Target sequence, a NusG-like N-terminal domain-containing protein from Bacteroidales: MNDFHTPVQDRPLWFVMRDLKRCNAKQPAYKLFKDLGMEVFTPMVWKLSVKHGKRCREEVPFIQDLLFVNGTRLAVDPIVEKYNTVQYRYLRGGYKIPMTVRETDMQRFIHAVESSENPCYYTPEEISSDMIGRKVRIVGGPLDGYEGNLQKIQGAHIKRLFVELPSLLAAAVEVQPEYIQLL

Starting sequence of the 65-residue helical binder: GYEELKKLVEGMTAENTIELLAQIVAFKGDKEAEKLYEEMKKYYDKGDEKKFEEVMDKLLKRLSQ

Predicted complex (target, then binder):
Amino acid sequence: MNDFHTPVQDRPLWFVMRDLKRCNAKQPAYKLFKDLGMEVFTPMVWKLSVKHGKRCREEVPFIQDLLFVNGTRLAVDPIVEKYNTVQYRYLRGGYKIPMTVRETDMQRFIHAVESSENPCYYTPEEISSDMIGRKVRIVGGPLDGYEGNLQKIQGAHIKRLFVELPSLLAAAVEVQPEYIQLL
Amino acid sequence: GYEELKKLVEGMTAENTIELLAQIVAFKGDKEAEKLYEEMKKYYDKGDEKKFEEVMDKLLKRLSQ
């Protein structure tokens, strides 16, 4: 080791990461980071598949090559260096700055989707203006203090609030009508 | 698991290893792992490389349970 004594660690960030492995890989990046004991998030959805002639359900990432890892550069860089199928996503520009999500934005998103039984996920490209309803504030319940647009669905009795990680993904999560305050 | 984590740290500096294990310990909230981490850090600060590596291996095994 070049220097046995080291400087104080930096605060962890939520890095936006890419998984370059094929969708049917044995150890996708989110499992790799979990196996290493690190905090990781990627929205999961159920997919119907056929194995050995039988139908079964399996849980897979909503976006195969997208995950979020909580760590410092010092902790994550060695992993990116060792596993060539894992990469940071970078901000556009000349400096190769890793893309991150603010801790508060990430925790708000995770809390919203984990508080909902059936979140509906969307990429930015999947959201059209005709899906965007009234802007509201949630007053009460597990999503107290959240602000966002209701999802506009013809004929639906269930109200859903859009919660976003800007430019990355959105979730429509169920909210009770009695907690909705129009803005 | 243990083997994956051990393989990763074998190629790392002590600085990167300390940072990685600090984050894993903090995330898991395991009190015994916290004690082992503090012991490992103490031997690092003293420059006792042999004891540092011995405690580190105990910590890796604990974190993999």

The target site spans a helix bearing Leu32 and Leu36, the following Gly37–Glu39 loop, the stretch from Gly71 to Tyr83, and an N-terminal loop around Pro12. All structures and binding outcomes here are computed, and none comes from an assay. The starting binder, which has no reliable placement on the target, is the first working design.

## Candidate 1

Phe27Asn replaces an aromatic ring in the binder's second helix with a small amide. The original residue has no assignable contacts. With this mutation, the binder is predicted to bind less avidly. Its placement remains uncertain, so contacts offer no explanation, and the starting design stays.

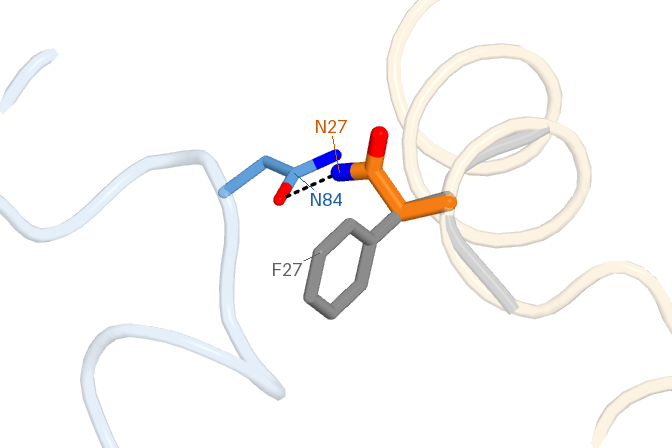
Phe27Asn near target Asn84, with the old binder overlaid on the new pose (old side chain gray, new one orange, target residues blue). Here and below, any dashes link polar atoms that lie close in one sampled model; the text counts only contacts that most of the models share.

## Candidate 2

Phe27Lys puts a long, positively charged side chain at the same position. When it is modeled, the complex is destabilized. Again no dependable interface emerges to interpret, and the mutation is dropped.

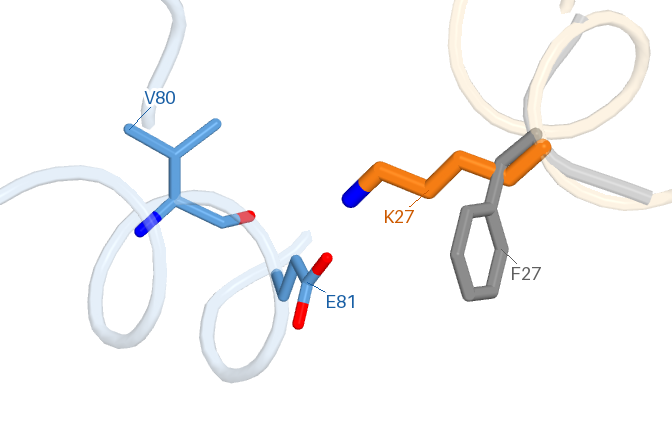
Phe27Lys near target Val80 and Glu81, with the old binder overlaid on the new pose.

## Candidate 3

Glu4Pro, Glu19Asp and Glu49Asp alter three binder glutamates, none with an established partner. The variant is predicted to lose affinity and still finds no definite pose. Proline and aspartate suit helices less well than glutamate, which may contribute. None of the mutations is retained.

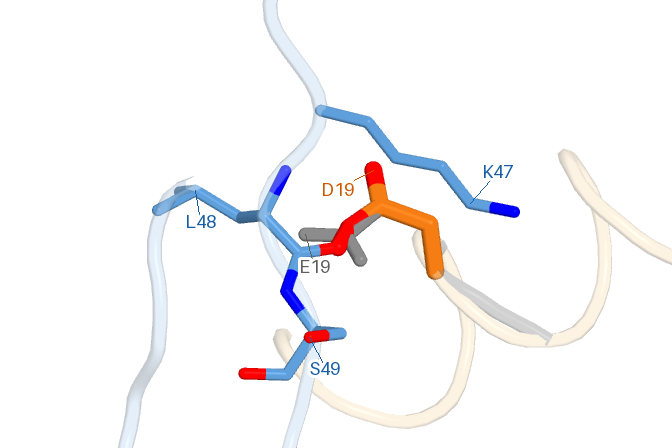
Glu19Asp near target Lys47, Leu48 and Ser49, with the old binder overlaid on the new pose.

## Candidate 4

Glu4Leu, Phe27Asn and Glu49Lys are applied together to the still unplaced starting binder. Once they are introduced, the predicted interaction strengthens greatly, and this becomes the working design.

Leu4 lies against target Leu32, Asp35 and Leu36, Asn27 hydrogen-bonds to the backbone of target Gly37, and Lys49 has no consistent partner. Leucine plausibly suits that largely nonpolar, partly acidic patch better than glutamate. No single mutation can be credited, although Phe27Asn alone was insufficient.

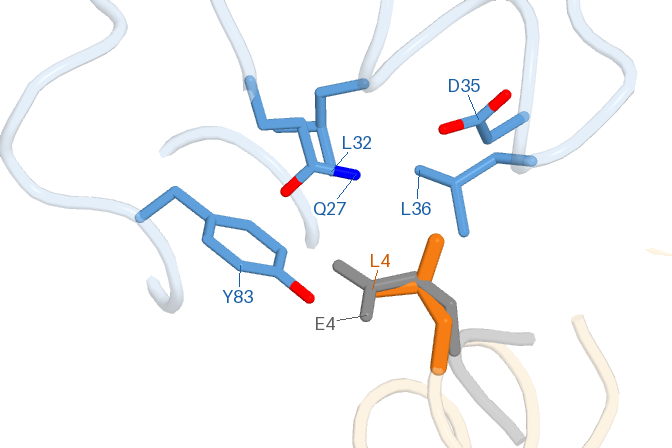
Glu4Leu with target Gln27, Leu32, Asp35, Leu36 and Tyr83.

## Candidate 5

Leu8Phe, Asn16Tyr and Ile24His introduce three rings. In the working design, Leu8 touches target Leu36, Ile79 and Lys82, Asn16 touches Pro78, and Ile24 touches Gly37. With the rings in place, predicted engagement is far worse and the pose becomes unreliable. Crowding is a possible cause, though the individual effects are inseparable. The set is discarded.

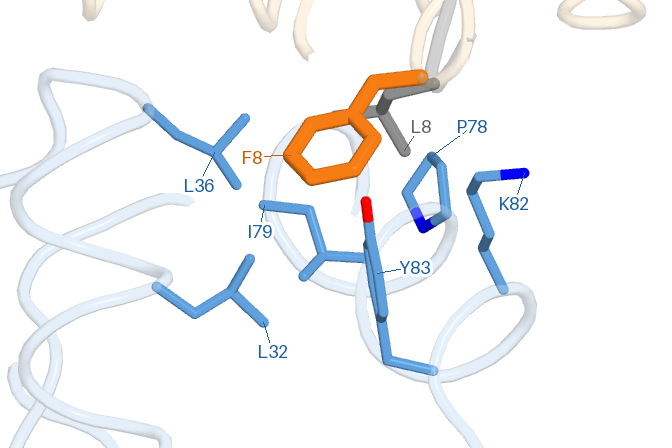
Leu8Phe overlaid on the earlier pose, near target Leu36, Ile79, Lys82 and Tyr83.

## Candidate 6

Asn27Lys replaces the amide that hydrogen-bonds to the backbone of target Gly37. For this mutation, the model expects binding to fall sharply. The binder loses its defined placement, suggesting that a short amide fits this loop in a way that long, charged lysine cannot. Asn27 stays.

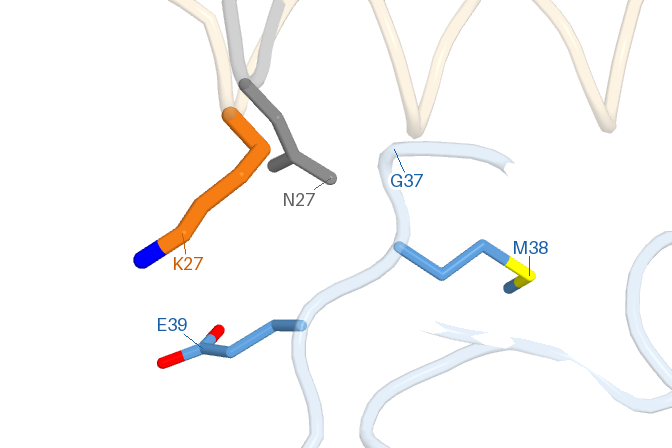
Asn27Lys with target Gly37, Met38 and Glu39.

## Candidate 7

Gln23Leu changes a binder residue that rests against target Gly71 and hydrogen-bonds to Thr72. With leucine here, the binder is expected to bind more avidly, and the mutation joins the working design.

Leu23 keeps the Gly71 contact and reaches target Pro12, while Asn27 gains contact with target Glu39. Nonpolar packing against the proline ring apparently outweighs the lost hydrogen bond.

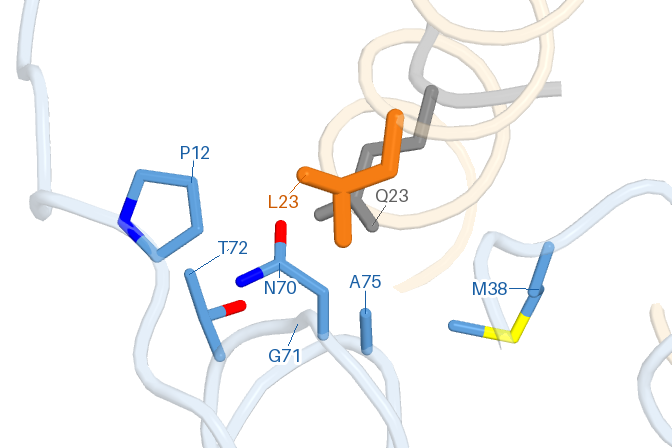
Gln23Leu with target Pro12, Gly71 and Thr72.

## Candidate 8

Glu38Lys reverses a charge in the binder's third helix, where the glutamate touches target Phe4. When it is modeled, the stability of the complex is essentially unaffected. Lys38 makes no persistent contact, so the Phe4 interaction appears dispensable. The working design keeps Glu38.

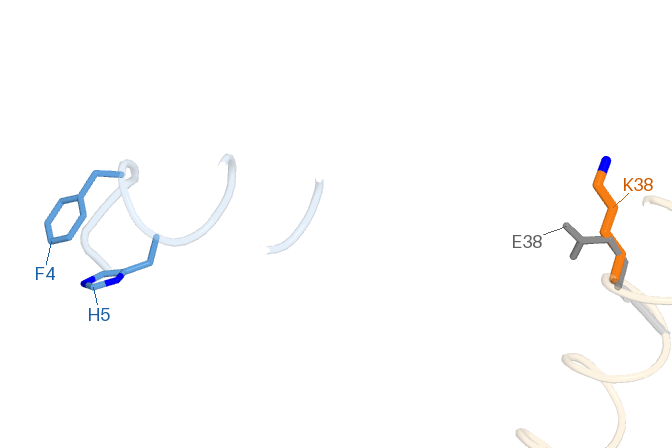
Glu38Lys with target Phe4 and His5.

## Candidate 9

Asn16Gln lengthens by one methylene a binder side chain that touches target Pro78. The variant is predicted to gain affinity and becomes the working design.

Gln16 contacts target Leu74 as well as Pro78, and Asn27 adds a hydrogen bond to the backbone of target Met38. The extra reach probably lets glutamine cover more nonpolar surface while remaining slender.

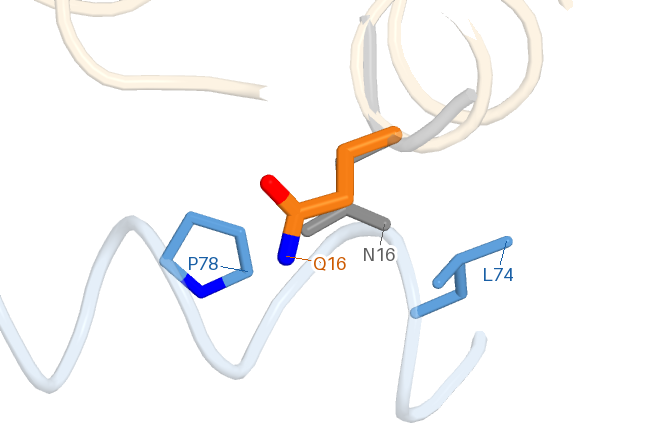
Asn16Gln with target Leu74 and Pro78.

## Candidate 10

Leu23Ala trims the binder side chain that meets target Pro12 and Gly71. Once it is introduced, the predicted interaction weakens.

Ala23 only grazes target Met38 and Asn70, and the binder shifts. Leu4, Leu5 and Glu19 lose their packing against target Leu32, Leu36 and Thr72, respectively. New contacts, from Ala14 and Tyr44 to target Phe4 and from Ile24 to target Leu36, do not compensate. Leucine's bulk seems to hold the helix in position, and it is retained.

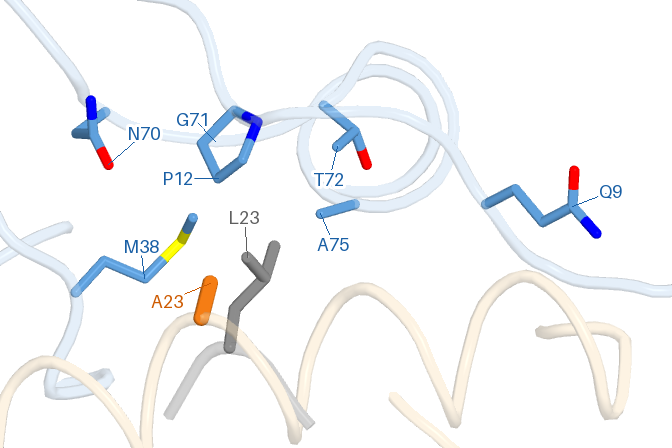
Leu23Ala with target Pro12, Met38, Asn70 and Gly71.

## Candidate 11

Leu8His places a polar ring where the binder's leucine meets target Leu36, Ile79 and Lys82. With histidine in place, predicted engagement is much poorer than for the working design.

His8 still touches Leu36 and Ile79 but exchanges Lys82 for Tyr83. Lys7 gains a backbone hydrogen bond to target Lys82, and Ile24 moves from target Met38 to Leu36, while Leu4 and Leu5 lose target Leu32 and Leu36, respectively. The ring likely fits this hydrophobic patch poorly and unsettles its neighbors. Leu8 remains.

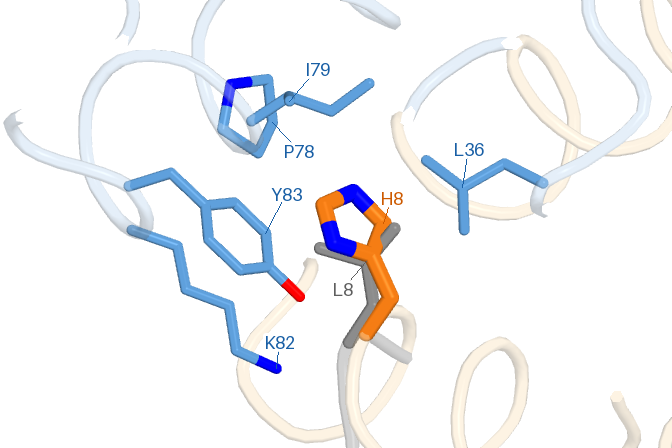
Leu8His with target Leu36, Ile79, Lys82 and Tyr83.

## Candidate 12

Leu8Lys substitutes a charged side chain for the same leucine. For this mutation, the model expects a steep fall in binding, and no trustworthy pose survives. Burying a positive charge between target Leu36 and Ile79, beside Lys82, is probably costly. The working design is unchanged.

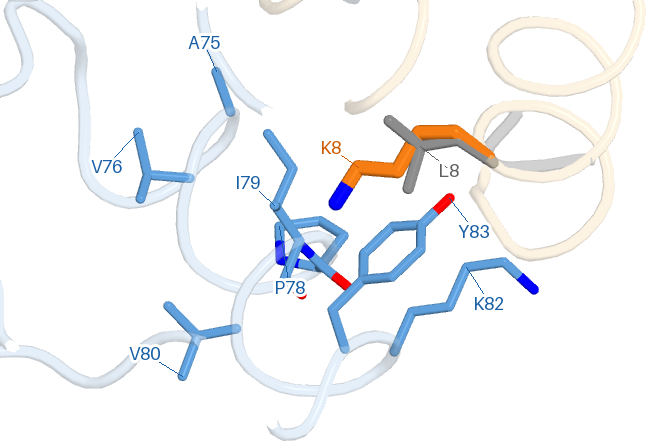
Leu8Lys overlaid on the earlier pose, near target Pro78, Ile79, Lys82 and Tyr83.

## Candidate 13

Gly11Ser, Leu20Ile and Lys41Glu come as a set. Of the original residues, only Leu20 has steady contacts, with target Met38 and Ala75. With these mutations, the binder is predicted to bind far less avidly, and its position becomes uncertain. Isoleucine's branching near the backbone could disturb the packing, but the other mutations may also matter. None is kept.

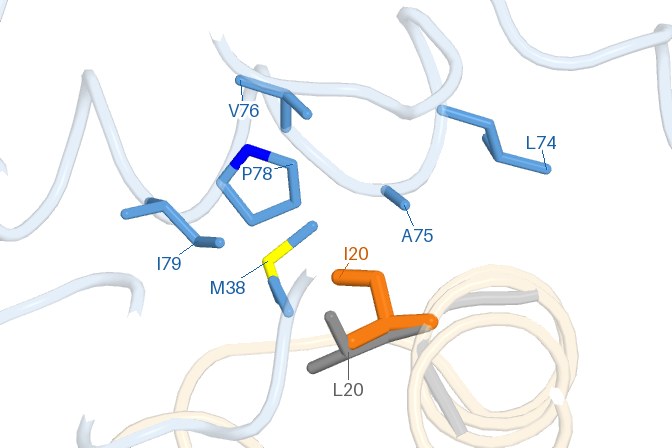
Leu20Ile overlaid on the earlier pose, near target Met38, Ala75 and Ile79.

## Candidate 14

Glu19Leu, Leu20Val and Ile24Val all alter the second helix. Glu19 hydrogen-bonds to target Thr72 and also touches Leu74 and Ala75, Leu20 meets Met38 and Ala75, and Ile24 meets Gly37 and Met38. When the three mutations are modeled, the complex is strongly destabilized.

Leu19 touches target Pro7 and Leu74 but cannot make the hydrogen bond, and neither valine reaches Met38. Gln16 loses target Leu74, Leu23 loses Pro12, and Asn27 loses its bond to Met38, although Lys7 gains a backbone hydrogen bond to target Lys82. Thinner packing and the missing polar anchor may both contribute. The set is rejected.

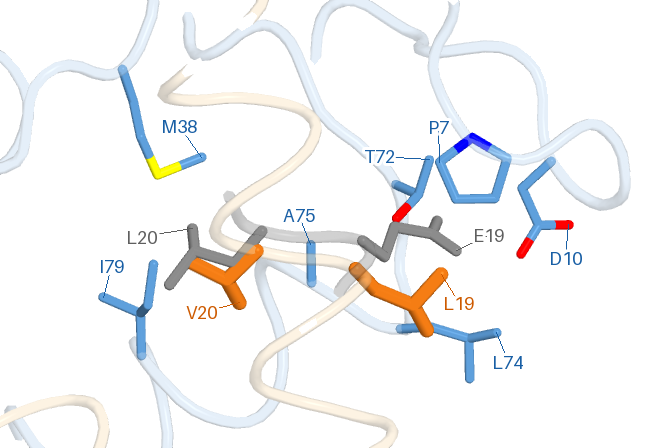
Glu19Leu and Leu20Val with target Pro7, Met38, Thr72, Leu74 and Ala75.

## Candidate 15

Leu23Asn, Ile24Phe and Lys41Val replace binder residues that touch, respectively, target Pro12 and Gly71, target Gly37 and Met38, and nothing consistently. The variant is predicted to lose much of its affinity and cannot be placed reliably. Lost nonpolar bulk at position 23 and crowding at 24 are plausible but unseparated causes. The working design stands.

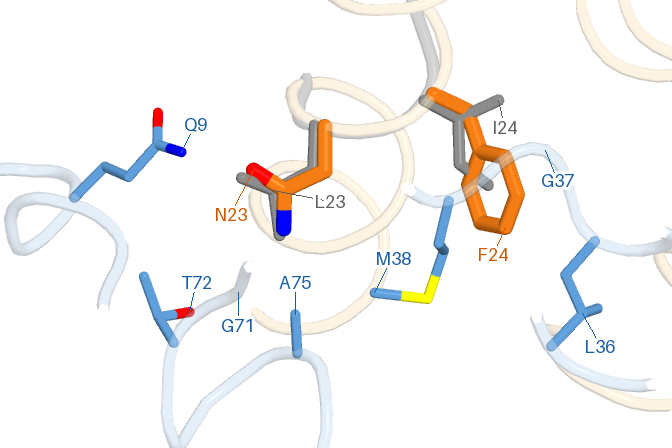
Leu23Asn and Ile24Phe overlaid on the earlier pose, near target Gly37, Met38 and Gly71.

## Final design and interface preferences

The best design overall is candidate 9: GYELLKKLVEGMTAEQTIELLALIVANKGDKEAEKLYEEMKKYYDKGDKKKFEEVMDKLLKRLSQ

It carries Glu4Leu, Asn16Gln, Gln23Leu, Phe27Asn and Glu49Lys. Its predicted binding is far better than the starting design's, and its interface is modeled with confidence.

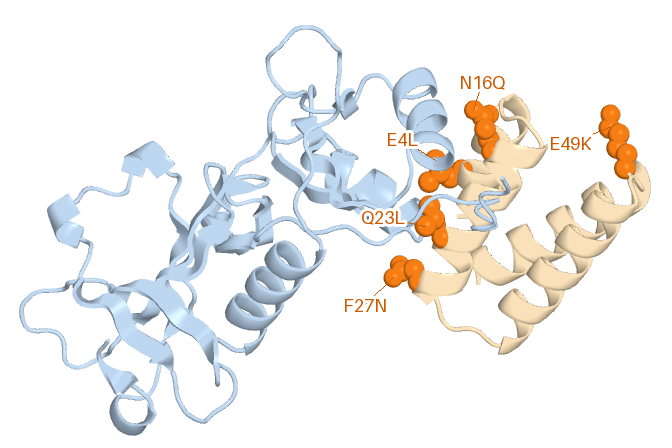
The final complex, with the target pale blue, the binder pale orange and side chains that differ from the start as orange spheres.

The predictions favor an aliphatic face on the binder's first helix, with Leu4, Leu5 and Leu8 around target Leu36 and Leu8 extending to Ile79 and Lys82. The loop residue Met12 rests on target Pro78. On the second helix, they favor glutamine's reach at 16, leucine's nonpolar bulk at 23, and a short amide at 27 to bond with the target's Gly37–Met38 backbone. Glu19, bonded to target Thr72, and Leu20 and Ile24, against target Met38, also appear worth preserving, although they were changed only in combinations.

The predictions disfavor histidine or lysine at binder position 8, alanine at 23 and lysine at 27. More tentatively, they argue against rings at 8, 16 and 24, and against shortening the side chains at 20 and 24.